# Side-chain changes in a minibinder against a Pseudomonadota toxin

Target, a toxin from Pseudomonadota (possibly a single domain): MPGFRLTPDAQTDLIEIRRFTIRQWSKAQSQKYLSELQQTIRLLAETPSLGKSRPDVGPNVLSFPCSSHVIYYVVYEQQLVVFGVLHKRMVPFNHLTVREAF

Starting binder: LKKEIKAVKKEFKKMNPKDSEVAELVAEMVEVMLEIIDVNSKKEVKRLIKDQREFAKRKGVSKKNIKIILKYTKLAVAYKKANQ

Predicted starting complex, target first:
């Protein structure tokens, strides 16, 4: 089974997404949204090439949209490493270039 | 399991303010990660538990209160597994 890992920065992104979605909708709807992100992350772990190359963010960086967010990841040591989950309106260069992706 | 989780969360309120704040952050992180990881994967669950222990240690949480935080984490995993 292909493995994946979320960096501490990506986990923080998910906490903020959970806080926002609970505020805007409900705890139940937030759980559904996070489940969609999980399903997408697992799909990417099986087929990382589905993502779009993002050299503007960094070497070997890929991105893939999920609902209102974009998942940013690399493949490192045969593992999918998610290092960012940003709202689609955010400019990734301004937020991701200082993050570690391994 | 639900009653046991509530009892442990009640213990968070009895901690000193710093440790209580960290415990509540851990609870939030665990709820997020239980929607992301495969709770039937021993490797992923072990990583989750290790991550919470290391986070609490880094924040200076007392050894006693780290045990309570990890008790919560393990119960939350068990509850998620039972309700899939």
């Amino acid at each position: 089974m292909p493995g994946f890992r979320l960096t501490p920065d990506a986990q923080t992104d998910l906490i903020e997404i959970r806080r926002f979605t609970i505020r805007q909708w409900s705890k139940a709807q937030s759980q559904k949204y996070l489940s969609e992100l999980q399903q997408t992350i697992r799909l990417l772990a099986e087929t990382p090439s589905l993502g779009k190359s993002r050299p503007d963010v960094g070497p070997n960086v890929l991105s893939f949209p999920c609902s209102s967010h974009v998942i940013y990841y690399v493949v490192y040591e045969q593992q999918l490493v998610v290092f960012g989950v940003l709202h689609k309106r955010m400019v990734p260069f301004n937020h991701l270039t200082v993050r570690e992706a391994f | 399991l639900k009653k046991e989780i509530k009892a442990v969360k009640k213990e968070f309120k009895k901690m000193n303010p710093k440790d209580s704040e960290v415990a509540e952050l851990v609870a939030e992180m665990v709820e997020v990660m239980l929607e992301i990881i495969d709770v039937n994967s021993k490797k992923e669950v072990k990583r989750l538990i290790k991550d919470q222990r290391e986070f609490a240690k880094r924040k200076g949480v007392s050894k006693k209160n780290i045990k309570i935080i990890l008790k919560y984490t393990k119960l939350a995993v068990a509850y998620k597994k039972a309700n899939q």

Everything said here about binding, structures and outcomes alike, was computed rather than measured.

## The binder's second and third helices

The first variant carried M29K, R47Q and K74E. It ranked far better than the starting binder and became the template, the design on which further changes were made. In helix 2, Met29 had rested against target Ile15. Lys29 kept that contact, reached target Gln11, and hydrogen-bonded to target Thr12 and the Pro8 backbone. In helix 3, Gln47 stayed against target Arg5 without arginine's like charge, while position 74 remained off the interface. New polar contacts and reduced repulsion may both have helped.

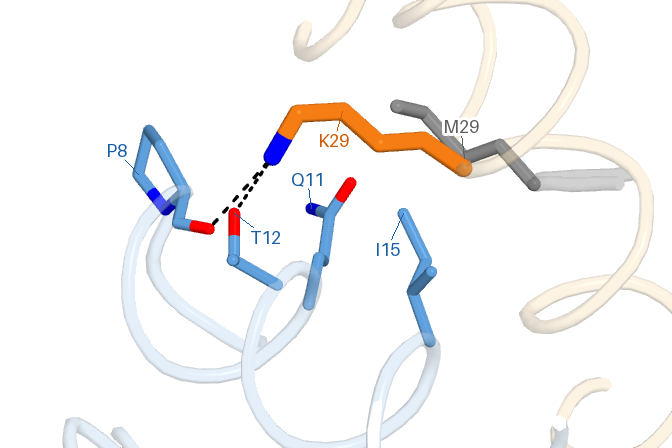
M29K near target Pro8, Gln11, Thr12 and Ile15, with the old side chain gray, the new one orange and target residues blue. The close-ups each come from a single predicted structure, whose polar contacts are dashed; the text goes by what most predictions agree on, which may be fewer bonds.

Q52K with R58V came out ahead in the prediction and was carried forward. Lys52 preserved the hydrogen bond that Gln52 had made to target Gln11, whereas Val58 gave up a salt bridge to target Glu100. Binder Val32 regained contact with target Ile15, but the contacts did not clearly explain the gain.

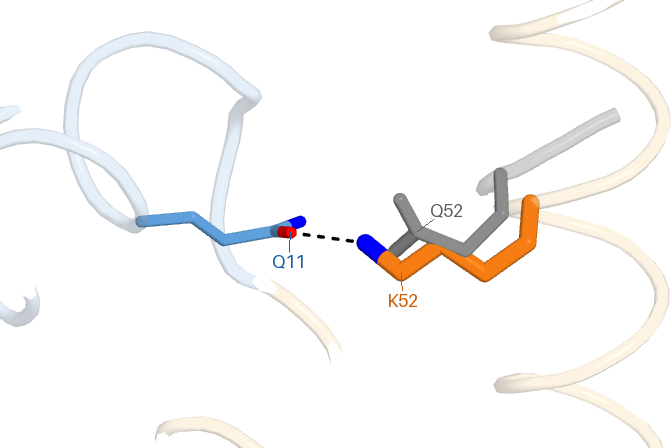
Q52K beside target Gln11.

Combining E35H, I36Y and I37Q, where helix 2 runs into a loop, produced a large predicted loss. His35 hydrogen-bonded to target Ser35, Tyr36 extended to target Leu6, Leu34 and Ile41, and position 37 remained marginal. However, the binder shifted and its Lys29 lost its hydrogen bonds. The bulkier rings may have gained local contacts at the expense of the overall fit.

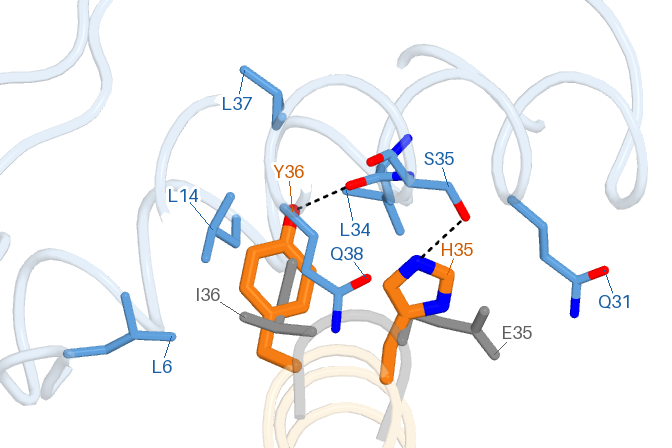
I36Y and E35H among target residues including Leu6, Leu14, Leu34, Ser35 and Gln38.

The variant with E11K and D51E ranked worse than the template. Asp51 in helix 3 had hydrogen-bonded to target Gln11, but the longer Glu51 only grazed that residue and target Arg5. Binder position 11, in helix 1, made no lasting contact with either charge, and the effects of the two changes could not be separated.

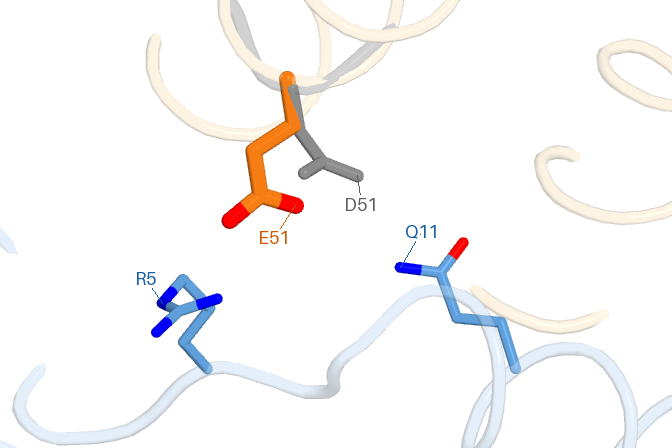
D51E with target Arg5 and Gln11.

With K43R, D51S and F55M, all in helix 3, the modelled interface deteriorated sharply. Position 43 merely brushed target Met1 before and after. Ser51 lost the hydrogen bond to target Gln11, and Met55 did not replace the phenyl ring lying against target Pro8. Binder Lys29 also lost its hydrogen bonds, suggesting that this whole patch had loosened.

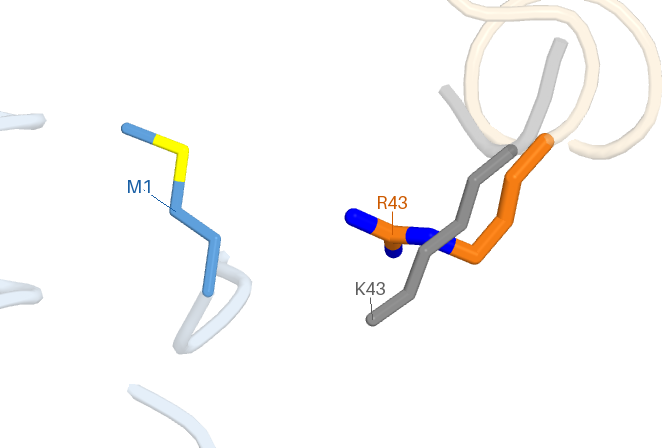
K43R beside target Met1.

## The binder face toward target Leu34 and Arg42

E35D together with I36S was expected to reduce affinity greatly. In the template, Glu35 lay against target Leu34, and Ile36 against target Phe4, Leu14 and Gln38. The variant could not be placed reliably, so its contacts were unknown. A small, polar serine would plausibly cover this largely hydrophobic surface poorly, although the shorter aspartate may also have contributed.

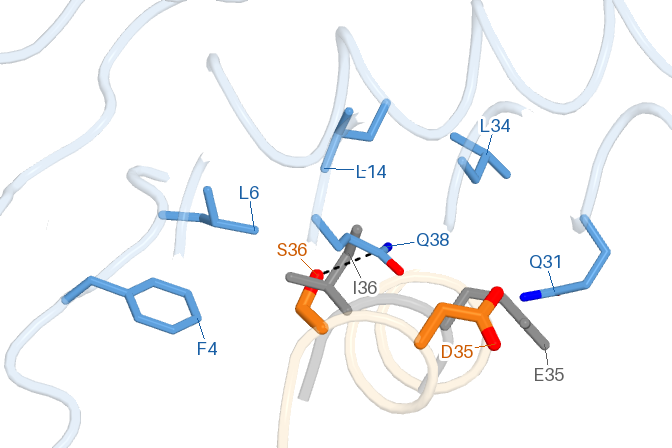
I36S and E35D with target Phe4, Leu6, Leu14, Gln31, Leu34 and Gln38.

The pair E35Q and E44V came out far behind in the prediction. Gln35 still met target Leu34 and added target Gln31, but Val44 in helix 3 could not keep glutamate's salt bridge to target Arg42. Binder Lys29 again lost its hydrogen bonds. The missing charge pair was a likely contributor, though it was not tested alone.

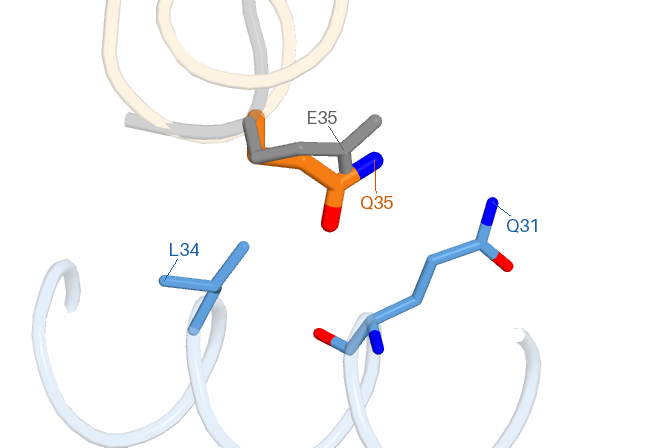
E35Q near target Gln31 and Leu34.

At the same positions, E35S and E44D ranked far worse, and no dependable binding geometry emerged. Aspartate retained the charge that had paired with target Arg42, but both new side chains were shorter. Reach toward target Arg42, Leu34 or both may therefore have mattered.

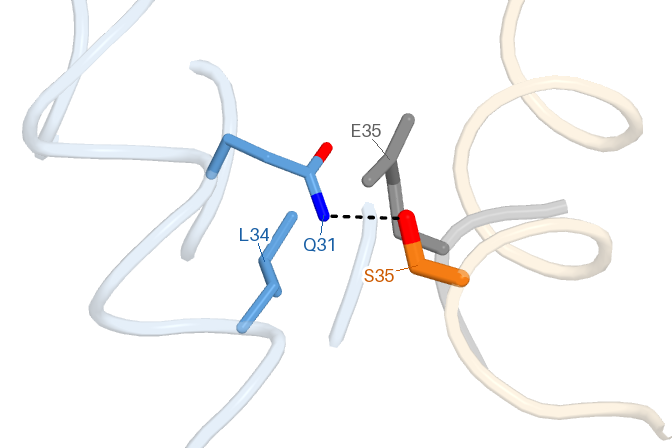
E35S near target Gln31 and Leu34.

## Along the target helix bearing Gln11

Introducing D51G and K52L led to a large predicted loss. Asp51 and Lys52 had each hydrogen-bonded to target Gln11, and neither replacement held a contact. Binder Lys29 switched its hydrogen bonding from target Pro8 and Thr12 to Gln11. Removing the polar side chains probably disrupted this network, and glycine may also have weakened helix 3.

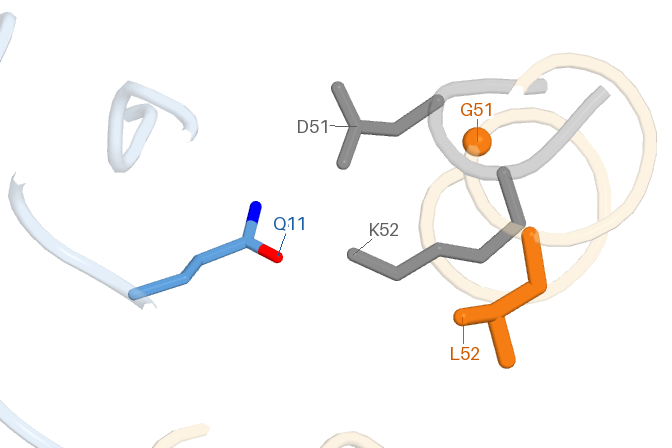
D51G and K52L around target Gln11.

I36V with D51L fell far behind the template in the prediction. The smaller Val36 still touched target Phe4 and Leu14, but lost its packing against target Gln38 and its backbone hydrogen bond to target Arg42. The nonpolar Leu51 only skimmed target Gln11, and binder Lys52 and Lys29 lost their hydrogen bonds. Either change could have been responsible.

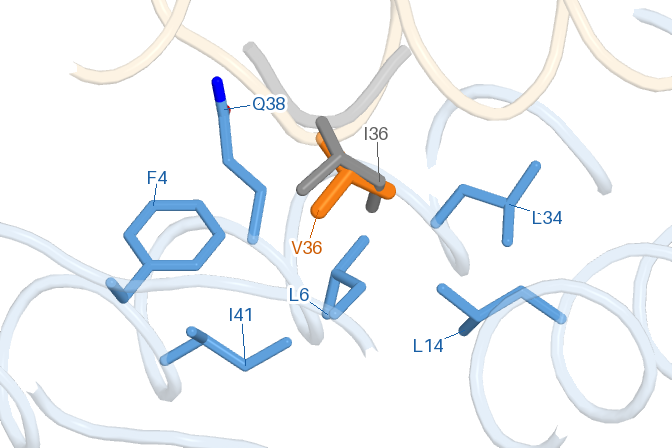
I36V among target Phe4, Leu6, Leu14, Leu34, Gln38 and Ile41.

S20E with D51E was expected to enhance affinity and became the template. Here Glu51 kept the hydrogen bond to target Gln11. Binder Gln47 gained one to target Gln79, while the Ile36 backbone lost its bond to target Gln38. Position 20 in helix 2 stayed off the interface. Because D51E had ranked worse alongside E11K, the accompanying change apparently mattered, perhaps through overall charge.

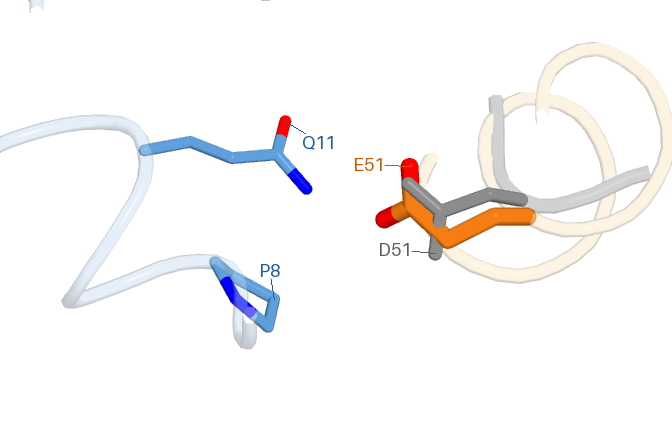
D51E with target Pro8 and Gln11.

Under E28K, K29L and F55Q, the modelled interface deteriorated markedly. Lys28 still lay against target Ile15, but turned a salt bridge with target Arg19 into a meeting of like charges. Leu29 offered packing without hydrogen bonds, and Gln55 made only glancing contact with target Pro8. Binder Gln47 also lost its hydrogen bonds. Repulsion and the missing aromatic ring were both plausible causes.

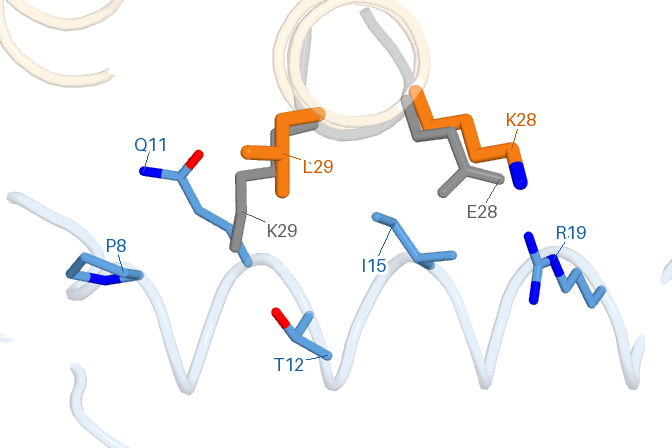
K29L and E28K with target Pro8, Gln11, Thr12, Ile15 and Arg19.

A variant bearing E31D and K52Q ranked far worse. Asp31 in helix 2 preserved the salt bridge to target Arg18, but Gln52 no longer engaged target Gln11, and binder Lys29 lost its hydrogen bonds. Glutamine at position 52 had made that bond in an earlier template, so its behavior seemed to depend on the surrounding residues.

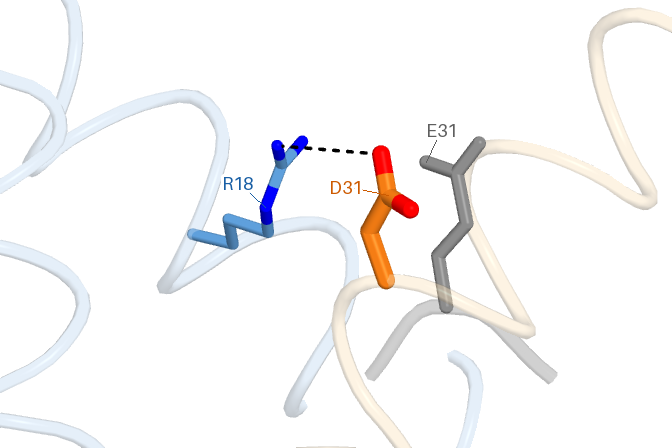
E31D beside target Arg18.

## The binder loop and the target's N-terminal region

S41D and Y79D gave a predicted gain, and both entered the template. Neither position 41, in the loop before helix 3, nor position 79, in helix 4, held a target contact before or after. Elsewhere, binder Glu31 and Glu44 gained packing against target Arg18 and Pro2, respectively, and the Ile36 backbone recovered its bond to target Gln38. The benefit was presumably indirect, perhaps from added negative charge complementing an arginine-rich site.

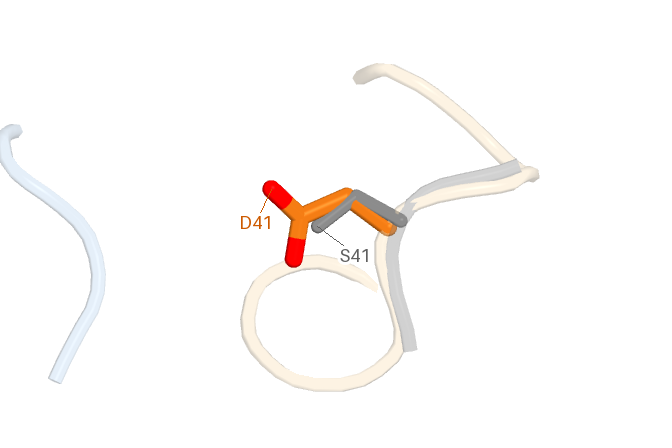
S41D, with no target residue near enough to be drawn.

Q47E plus E51S came out far behind in the prediction. Gln47 had touched target Pro2 and hydrogen-bonded to target Gln79 and the Phe4 backbone. Glu47, which lacks the amide's hydrogen-bond donor, kept none of these contacts. Ser51 lost the bond to target Gln11, and binder Lys29 lost its hydrogen bonds too, as in the earlier variant with serine at position 51.

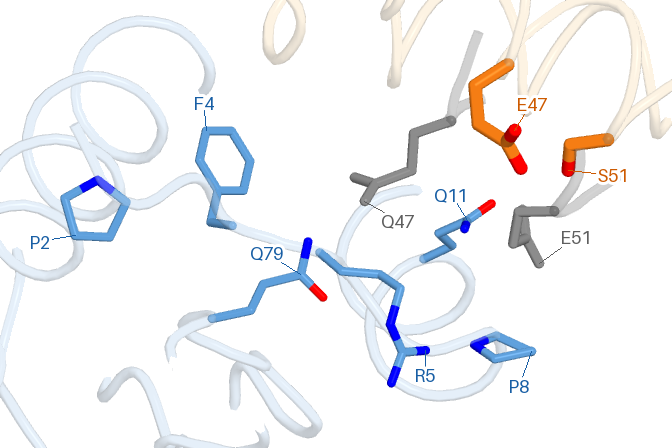
Q47E and E51S with target Pro2, Phe4, Arg5, Pro8, Gln11 and Gln79.

E28D, K29M and Q47N left the ranking essentially unchanged, and the template was retained. Asp28 kept the salt bridge to target Arg19. Met29 lay against target Pro8, Gln11 and Ile15 without lysine's hydrogen bonds, and Asn47 lost glutamine's contacts. The bonds of Lys29 and Gln47 thus appeared dispensable in this combination, and their loss in other variants may have been a symptom of poor fit.

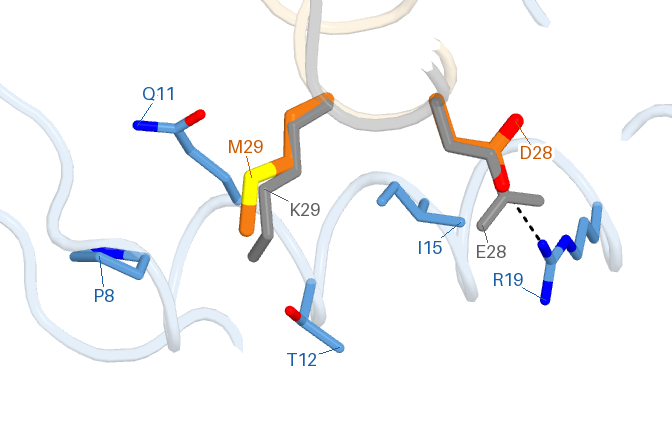
K29M and E28D with target Pro8, Gln11, Thr12, Ile15 and Arg19.

E44Y with E51K was expected to reduce affinity substantially, and the prediction yielded no trustworthy arrangement of the complex. The changes removed the acids that had engaged target Arg42 and Gln11, substituting a bulky ring and a positive charge. Losing these polar pairings was a reasonable explanation, but neither change could be singled out.

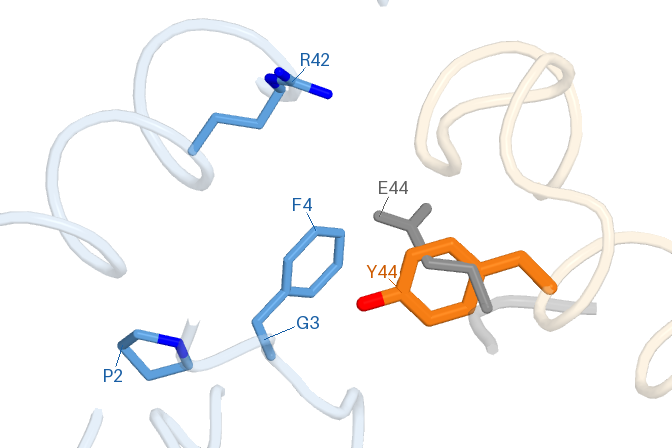
E44Y near target Pro2, Gly3, Phe4 and Arg42.

## The interface as a whole

Best design overall: LKKEIKAVKKEFKKMNPKDEEVAELVAEKVEVMLEIIDVNDKKEVKQLIKEKREFAKVKGVSKKNIKIILKYTELAVADKKANQ

This design carried S20E, M29K, S41D, R47Q, D51E, Q52K, R58V, K74E and Y79D. It ranked far better than the starting binder, and its interface was predicted with confidence.

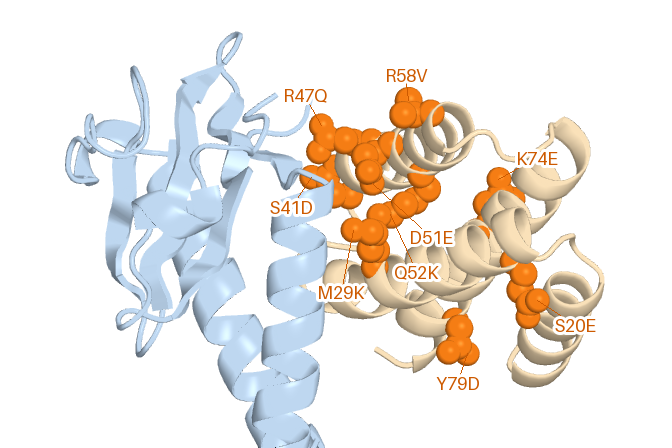
The final complex, with the target pale blue, the binder pale orange and side chains that differ from the start as orange spheres.

The predictions favored a hydrophobic center on binder helix 2, with Val32, Met33 and Ile36 covering target Phe4, Leu6, Leu14 and Ile15, and Glu35 lying against target Leu34. Around it, they favored acids at binder positions 28, 31 and 44, paired with target Arg19, Arg18 and Arg42, respectively. Aspartate was tolerated at 28, but at 31 and 44 it appeared only in variants that ranked far worse.

Target Gln11 was best served by an acid at binder position 51 and lysine at 52, with Phe55 covering target Pro8. Binder position 29 accepted lysine or methionine, and position 47 a neutral amide. Extra acids outside the contact surface accompanied several predicted gains.

The predictions disfavored larger or smaller replacements for Ile36, substitutions for Glu35 or Phe55, removal of the acids at 44 and 51, and positive charge facing target Arg19. Because every variant combined changes, each of these preferences remains an inference.